# Interface edits in a nanobody designed against a PIN domain protein

The target is a PIN domain-containing protein from Candidatus Roizmanbacteria.

Target sequence: MKKILIDTDILINYSHGYNKELVGLLERQENNKIQLYINPIITAEFLNDKKLKNKNQSINIEEFLSLFSTANVNKETGIIAGKLLRENQIPFLADAFIAATGLQFGLELYTNNRKHFKNIKELRLFTP

Starting nanobody, numbered sequentially along the chain: EVQLVESGGGLVQAGGSLRLSCVASGITSLSLGMAWYRQPPGNERDWVATILIKFPFYADSVKGRFTVSRDNAKNTLYLQMNSLEPEDTATYYCWDLGRDIWGQGTLVTVSS

The two are predicted to dock like this:
Amino acid sequence: MKKILIDTDILINYSHGYNKELVGLLERQENNKIQLYINPIITAEFLNDKKLKNKNQSINIEEFLSLFSTANVNKETGIIAGKLLRENQIPFLADAFIAATGLQFGLELYTNNRKHFKNIKELRLFTP
Amino acid sequence: EVQLVESGGGLVQAGGSLRLSCVASGITSLSLGMAWYRQPPGNERDWVATILIKFPFYADSVKGRFTVSRDNAKNTLYLQMNSLEPEDTATYYCWDLGRDIWGQGTLVTVSS
Repeated sequence: MKKILIDTDILINYSHGYNKELVGLLERQENNKIQLYINPIITAEFLNDKKLKNKNQSINIEEFLSLFSTANVNKETGIIAGKLLRENQIPFLADAFIAATGLQFGLELYTNNRKHFKNIKELRLFTP
Repeated sequence: EVQLVESGGGLVQAGGSLRLSCVASGITSLSLGMAWYRQPPGNERDWVATILIKFPFYADSVKGRFTVSRDNAKNTLYLQMNSLEPEDTATYYCWDLGRDIWGQGTLVTVSS
């Protein structure tokens, strides 16, 4: 069973009507063919999207995010992210934690920002 | 054969309300993701609202005035439009995101 970490940009694009591929992934998850994950960084970034904050469905947003399994961020995640940053494999802290989550838990990363992640050893990028 | 048919459009005065329907035929259920788009006269098609399962998302221009919903037993997508403004004048289209099919549209005209 494939285990896929959904980056924030995928969720934001869908919430603005752009990414129909997420519909297909959720159908495959409902059929037990894949498992979709987010982490607390992705949760925080999605909740902070200004267009979503201006909606009257902020409670619905948290329930929406519950469609995804959560891969928790812990001390090990921080160590992996710090090594990525120290070794100049990724320049931004949030992206470093997303990559570290993928590495720690063996998740394939689905993102539109593939260039940010393509050079990270052992991080697999999901193609839909 | 799968078809989406929009209805409920018409002429309404500013401040008024309309409820649009999009009925799907030739399928047993709507896709998990359904959307409304609109095309104002002489302009490009603009996103209005998307509903994934039960989770709605709205364009800023319709926030708080429009409500998207679905009735899976009737294979029907709805758009409740309240506090209509002349800027809401457009042809409204239903989109089944999973199947990538569109309806033919229903015209909404909001007069001042």

All structures and effects described here come from computation, and none from experiment.

## CDR2 and the target helices

The first mutant carries p.Ile53Leu in the binder's CDR2, where isoleucine rests against target Leu67. The edit is predicted to weaken binding, so the starting design remains the reference, the best design so far and the basis for each next mutant. Leucine meets the same target residue, and the contacts do not explain the loss.

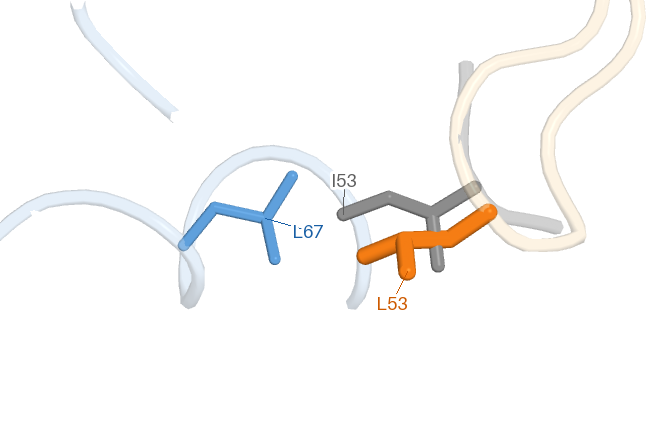
The edit p.Ile53Leu beside target Leu67, with the old side chain in gray, the new one in orange and the target in blue. Here and below, any dashes link polar atoms that lie close in one sampled model; the text counts only contacts that most of the models share.

The edit p.Ile51Leu changes a CDR2 residue that only grazes target Tyr14. Predicted affinity rises, and this mutant becomes the reference. Leu51 is just as peripheral, but binder Thr50 gains a hydrogen bond to the backbone of target Gly17, and binder Trp95 meets target Tyr18. The benefit may therefore be indirect.

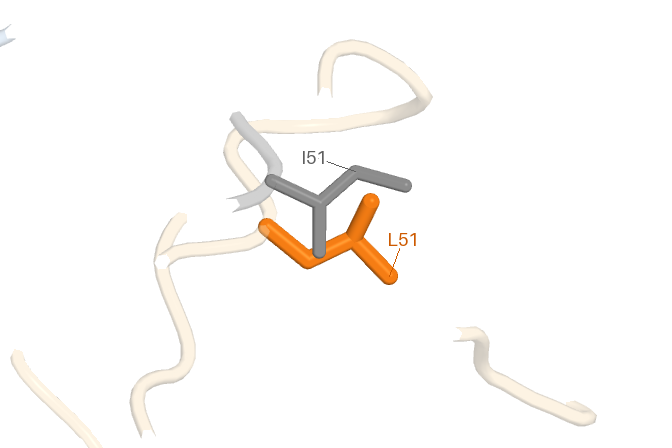
The edit p.Ile51Leu, with no target residue near enough to show.

In p.Leu51Ile/p.Phe55Tyr, position 51 reverts and a hydroxyl is added to the CDR2 ring that lies against target Glu63, Phe64 and Leu67. Predicted affinity falls sharply. No reliable bound arrangement emerges. Burying a hydroxyl in a largely nonpolar patch may be costly, but its effect cannot be separated from the reversion.

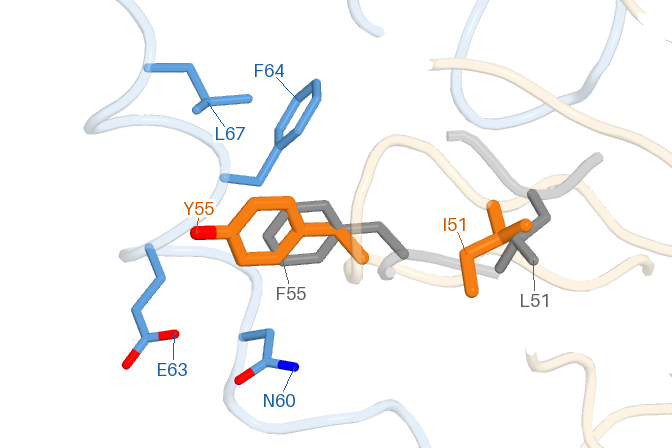
The edits p.Leu51Ile/p.Phe55Tyr with target Asn60, Glu63, Phe64 and Leu67.

## CDR3 and target Lys20

The CDR3 pair p.Gly98Lys/p.Asp100Trp replaces a glycine that skims target Val23 and Glu27 and an aspartate that forms a salt bridge with target Lys20. It is predicted to weaken binding greatly. The binder cannot be placed with confidence, possibly because of the added bulk, the loss of the charge pair, or both.

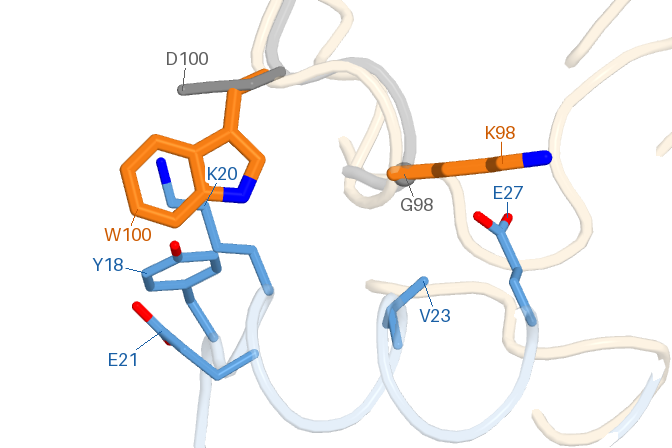
The edits p.Gly98Lys/p.Asp100Trp overlaid on the reference pose, near target Lys20, Val23 and Glu27.

The mutant p.Ile53Leu/p.Leu97Glu alters the CDR2 contact with target Leu67 and a CDR3 leucine that touches target Tyr18, Lys20 and Val23. Predicted affinity rises, and both edits enter the reference. Leu53 stays on target Leu67, while Glu97 keeps the contact with target Val23 and hydrogen-bonds to target Tyr14. Binder Trp95 shifts from target Tyr18 to Lys20, and binder Thr50 loses its bond to the target backbone. The new polar contact plausibly helps, since Leu53 alone was unfavorable earlier, although p.Leu97Glu is not tested by itself.

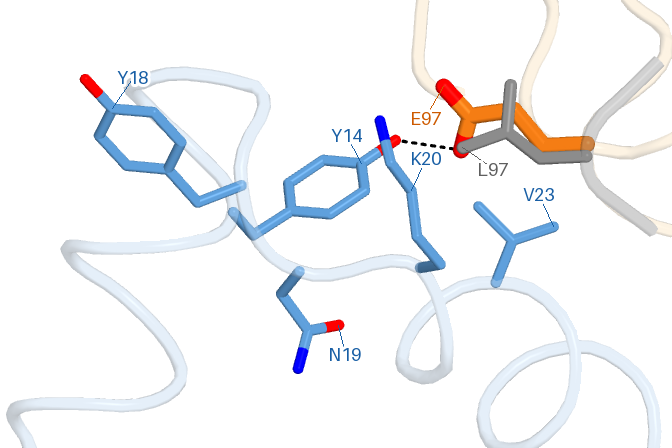
The edit p.Leu97Glu among target Tyr14, Tyr18, Lys20 and Val23.

## CDR1 and CDR2 around target Tyr14 and Leu26

In p.Leu32Glu/p.Phe57His, the old CDR1 leucine contacts target Leu26 and Glu27, and the old CDR2 phenylalanine contacts target Tyr14, Ser15, Ile59 and Phe64. Predicted affinity falls steeply. The binder adopts a different pose, with Glu32 paired to target Lys20 and His57 hydrogen-bonded to target Tyr14. These polar contacts apparently do not make up for the original hydrophobic fit.

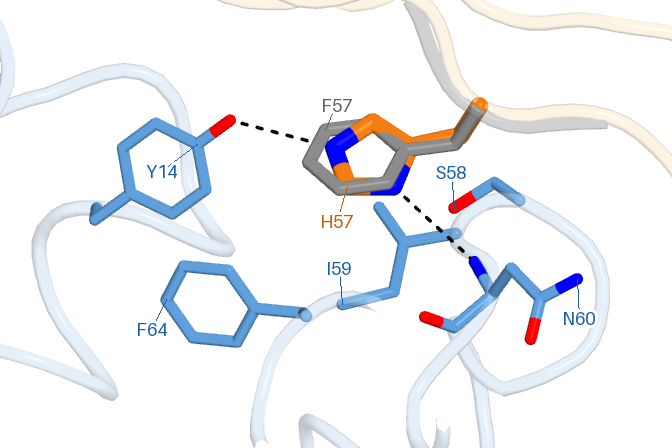
The edit p.Phe57His with target Tyr14, Ile59 and Phe64, the reference binder overlaid on the mutant's pose.

The edit p.Thr28Pro affects a CDR1 residue with no persistent target contact. Predicted affinity is essentially unchanged, and the reference is kept. Proline also stays off the target, which probably explains the tolerance.

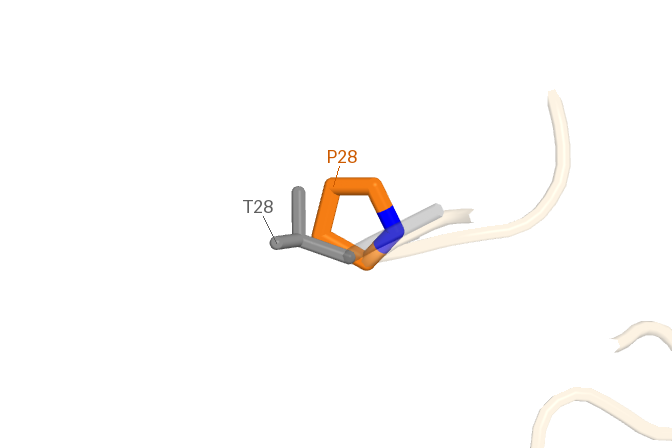
The edit p.Thr28Pro, with no target residue in drawing range.

The pair p.Leu52Val/p.Phe55Trp changes two CDR2 residues: Leu52 sits against target Tyr14, Leu26 and Phe64, and Phe55 against target Ile59, Glu63, Phe64 and Leu67. It is predicted to weaken binding severely. No dependable pose is found. Shrinking one side chain while enlarging the other may spoil the shape match, even though both remain hydrophobic.

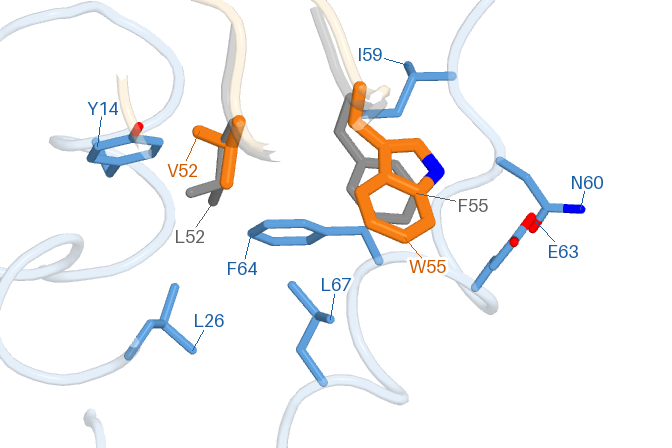
The edits p.Leu52Val/p.Phe55Trp overlaid on the reference pose, with target Tyr14, Leu26, Ile59, Phe64 and Leu67.

On its own, p.Leu52Thr replaces that same leucine between target Tyr14, Leu26 and Phe64. A large fall in predicted affinity follows. Threonine touches and hydrogen-bonds to target Tyr14 but no longer reaches the other two residues. Spanning this nonpolar cluster appears to be worth more than an added hydrogen bond.

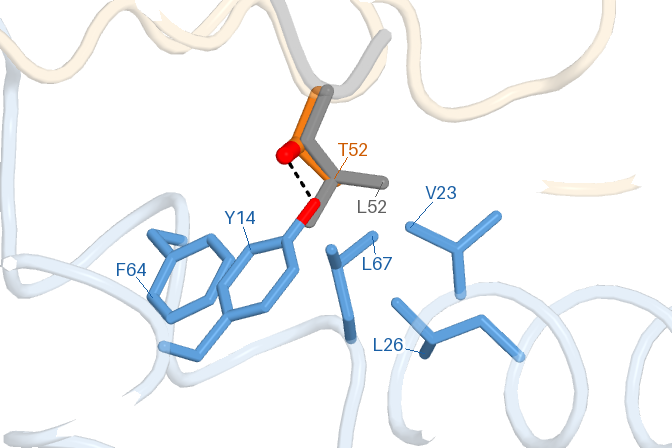
The edit p.Leu52Thr with target Tyr14, Leu26 and Phe64.

In CDR1, p.Gly33Ile adds a branched side chain where glycine lightly brushes target Tyr14 and Val23. Predicted affinity drops far below that of the reference. The mutant has no well-defined placement, suggesting that there is too little room for isoleucine.

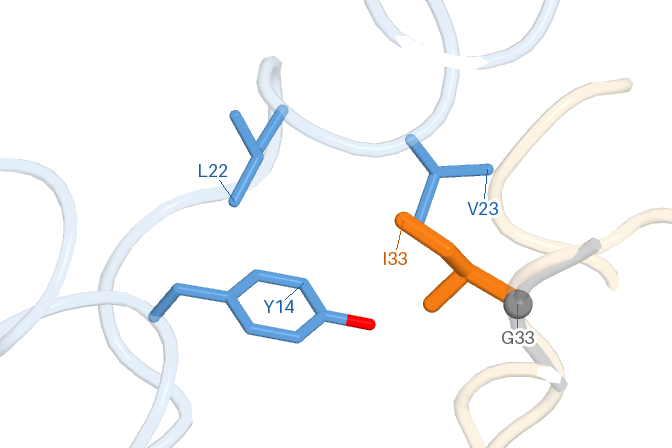
The edit p.Gly33Ile overlaid on the reference pose, beside target Tyr14, Leu22 and Val23.

## The loops near target Val23 and Glu27

The mutant p.Gly33Ser/p.Glu97Gly puts a smaller side chain on the same glycine and removes the CDR3 glutamate that engages target Tyr14 and Val23. It is predicted to weaken binding greatly. The pose is again uncertain, and either crowding at binder position 33 or lost contacts at 97 could be responsible.

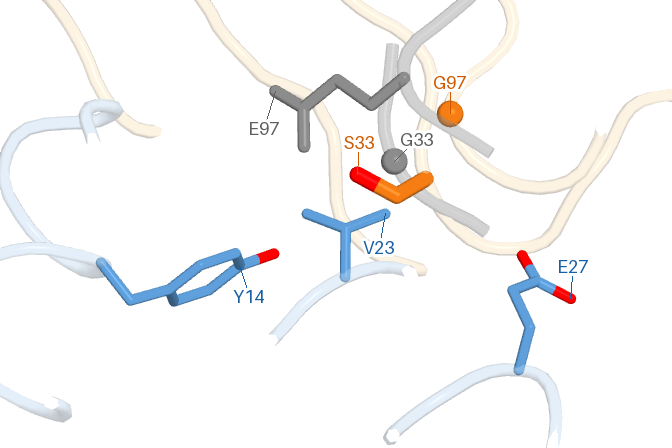
The edits p.Gly33Ser/p.Glu97Gly with target Tyr14, Val23 and Glu27.

The single edit p.Glu97Gly isolates the glutamate, the hydrogen-bond partner of target Tyr14. Predicted affinity falls sharply. Glycine makes only glancing contact with target Lys20 and Val23, and a new bond from binder Tyr37 to the backbone of target Gly17 does not compensate. This supports a substantial role for the Glu97 side chain.

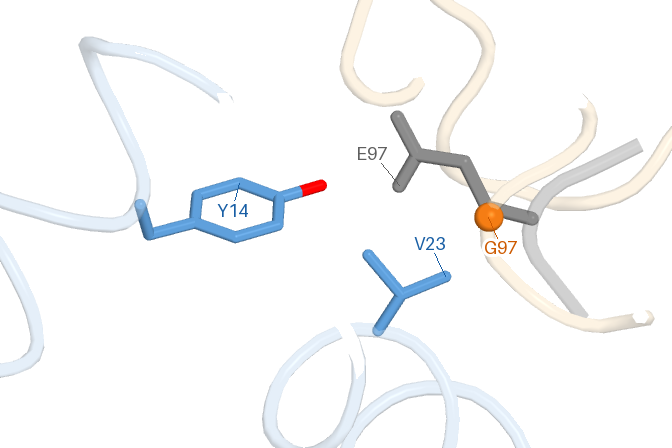
The edit p.Glu97Gly beside target Tyr14 and Val23.

In p.Leu52Phe/p.Gly98Arg, larger residues replace the leucine on target Tyr14, Leu26 and Phe64 and the glycine near target Val23 and Glu27. The predicted loss of affinity is large. Arg98 forms a salt bridge with target Glu27, but Phe52 trades target Tyr14 and Phe64 for Val23 and Leu67, and binder Glu97 loses its hydrogen bond. Extra bulk at either site may displace the loops from target Tyr14.

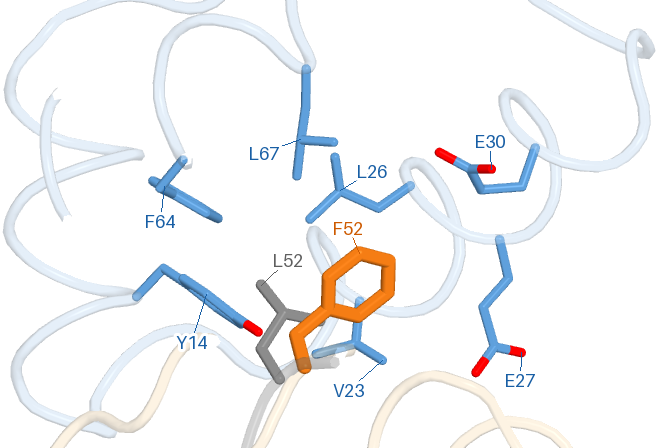
The edit p.Leu52Phe among target Tyr14, Val23, Leu26, Phe64 and Leu67.

The edit p.Gly98Tyr changes only that CDR3 glycine at the edge of target Val23 and Glu27. Predicted affinity falls. Tyrosine lies against target Gly24 and Glu27, so more contact does not help here. The loop may prefer the small size or backbone freedom of glycine.

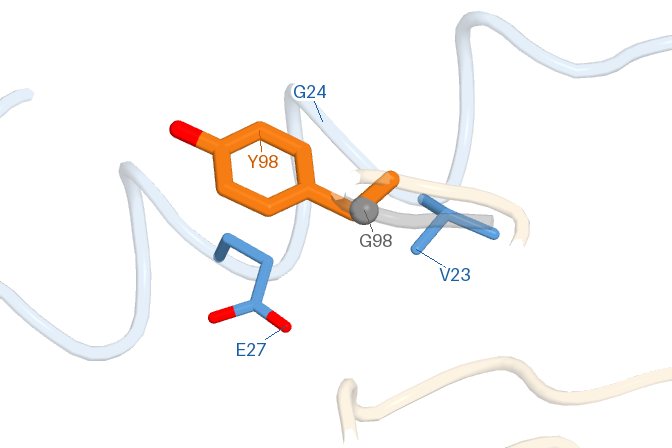
The edit p.Gly98Tyr with target Val23, Gly24 and Glu27.

## CDR1, CDR2 and their neighbors

The pair p.Leu30Met/p.Leu51Ile alters a CDR1 residue and a CDR2 residue, neither in stable contact with the target. It is predicted to strengthen binding and becomes the reference. The new residues also lack lasting contacts, but binder Thr50 now hydrogen-bonds to target Lys20, and binder Glu97 settles against target Tyr14 and Lys20. An indirect adjustment of the loops is plausible, though neither edit can be credited alone.

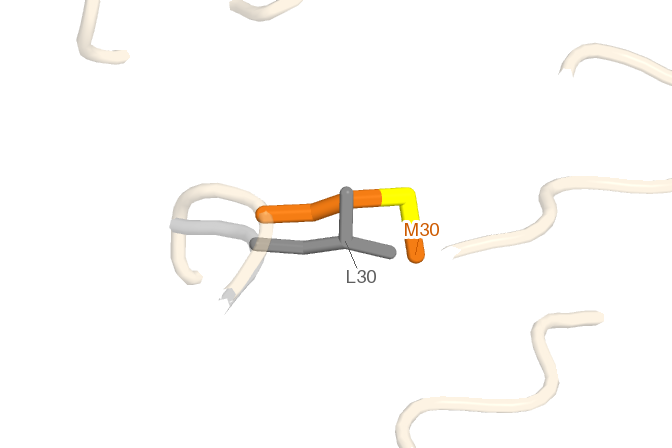
The edit p.Leu30Met, with no target residue close enough to appear.

The mutant p.Leu52Ala/p.Glu97Leu replaces two partners of target Tyr14. The leucine also reaches target Leu26 and Phe64, and the glutamate now forms a salt bridge with target Lys20. Predicted affinity falls steeply. No convincing complex is obtained, probably because nonpolar packing and polar pairing are removed together.

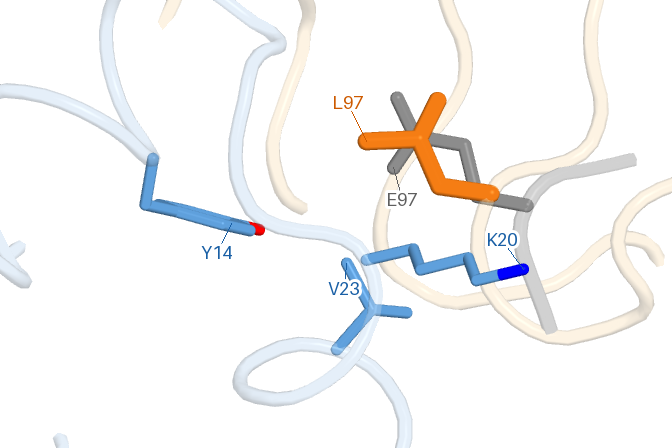
The edit p.Glu97Leu with target Tyr14, Lys20 and Val23.

In p.Leu32Ser/p.Pro56Ala, the old leucine lies on target Leu26 and Glu27, with a backbone hydrogen bond to the latter, while the CDR2 proline scarcely meets target Ile59. The pair is predicted to weaken binding greatly. Ser32 holds no steady contact, Ala56 only grazes target Gln57, and binder Thr50 and Glu97 lose their links to target Lys20. Loss of the leucine's packing or of the proline's rigidity may loosen the wider interface.

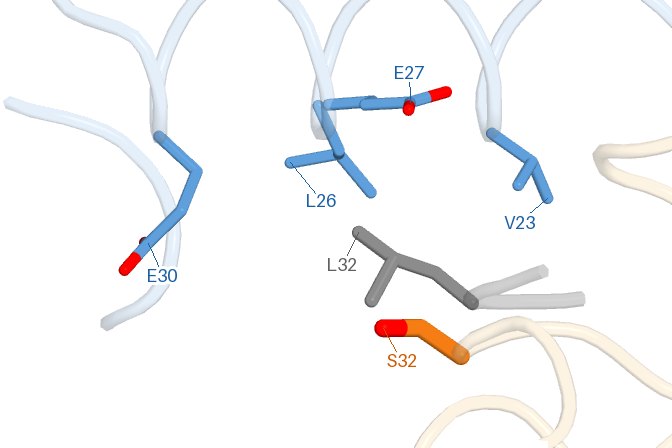
The edit p.Leu32Ser with target Val23, Leu26, Glu27 and Glu30.

The mutant p.Leu32Phe/p.Phe55Leu enlarges the residue on target Leu26 and Glu27 and shrinks the one spanning target Ile59, Glu63, Phe64 and Leu67. Predicted affinity falls. Phe32 keeps the leucine's contacts and adds target Glu30, whereas Leu55 loses target Ile59 and Leu67. Binder Thr50 also loses its bond to target Lys20. Reduced coverage by CDR2 is a likely cause, but the edits are not tested separately.

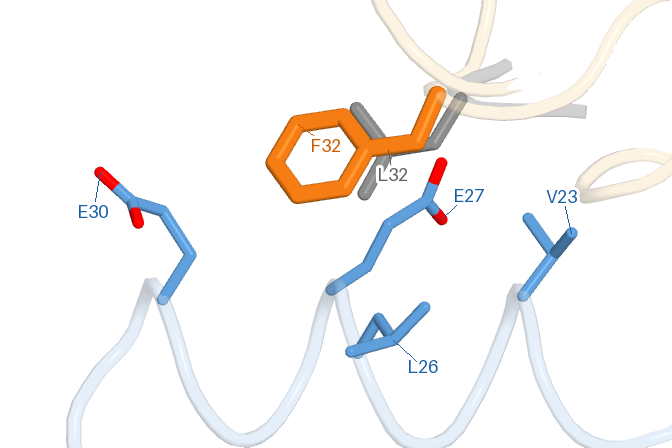
The edit p.Leu32Phe beside target Leu26, Glu27 and Glu30.

The edit p.Leu32Val shortens the CDR1 side chain resting on target Leu26 and Glu27. Predicted affinity falls sharply. Valine retains the contact and backbone hydrogen bond with target Glu27 but misses target Leu26, which suggests that reaching this nonpolar residue matters.

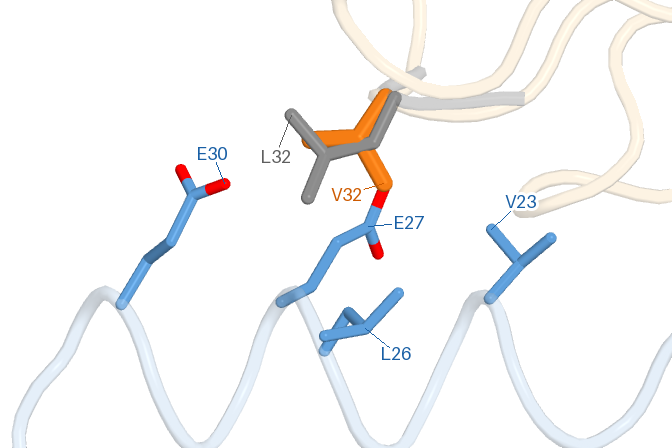
The edit p.Leu32Val beside target Leu26 and Glu27.

## The interface as a whole

The best design carries p.Leu30Met/p.Ile53Leu/p.Leu97Glu, with position 51 back at its original isoleucine. Its predicted affinity is far above that of the starting nanobody, and its interface is modelled with confidence.

Best design: EVQLVESGGGLVQAGGSLRLSCVASGITSMSLGMAWYRQPPGNERDWVATILLKFPFYADSVKGRFTVSRDNAKNTLYLQMNSLEPEDTATYYCWDEGRDIWGQGTLVTVSS

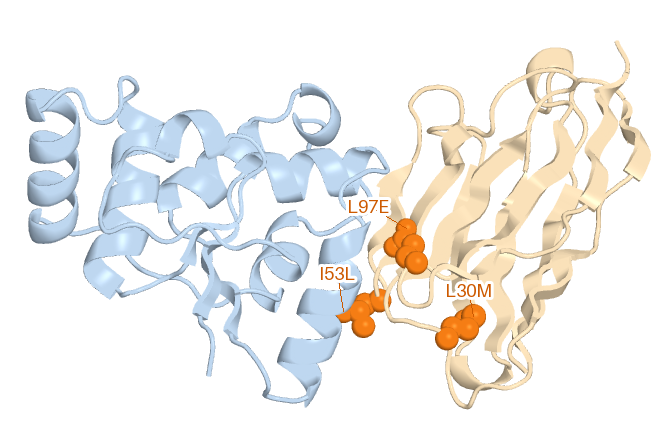
The whole complex, with the target in pale blue, the binder in pale orange and the side chains that differ from the start as orange spheres.

The predictions favor a closely fitted hydrophobic surface against the target's helices. Binder Leu32 reaches target Leu26, and binder Leu52 bridges target Tyr14, Leu26 and Phe64. Single edits at both positions point to a need for a nonpolar side chain of leucine's length. Binder Phe55 and Phe57 cover the patch around target Ile59 and Phe64, although the evidence for keeping these rings comes only from paired edits.

Around this core, the predictions favor complementary polar groups, especially a glutamate at binder position 97 that engages target Tyr14 and Lys20. The modelled interface also pairs binder Thr50, Lys54 and Asp60 with target Lys20, Glu63 and Lys51, respectively, but these positions are untested. The predictions argue against putting bulky residues in place of binder Gly33 or Gly98, shortening the core leucines, or giving up nonpolar packing for an extra hydrogen bond or salt bridge.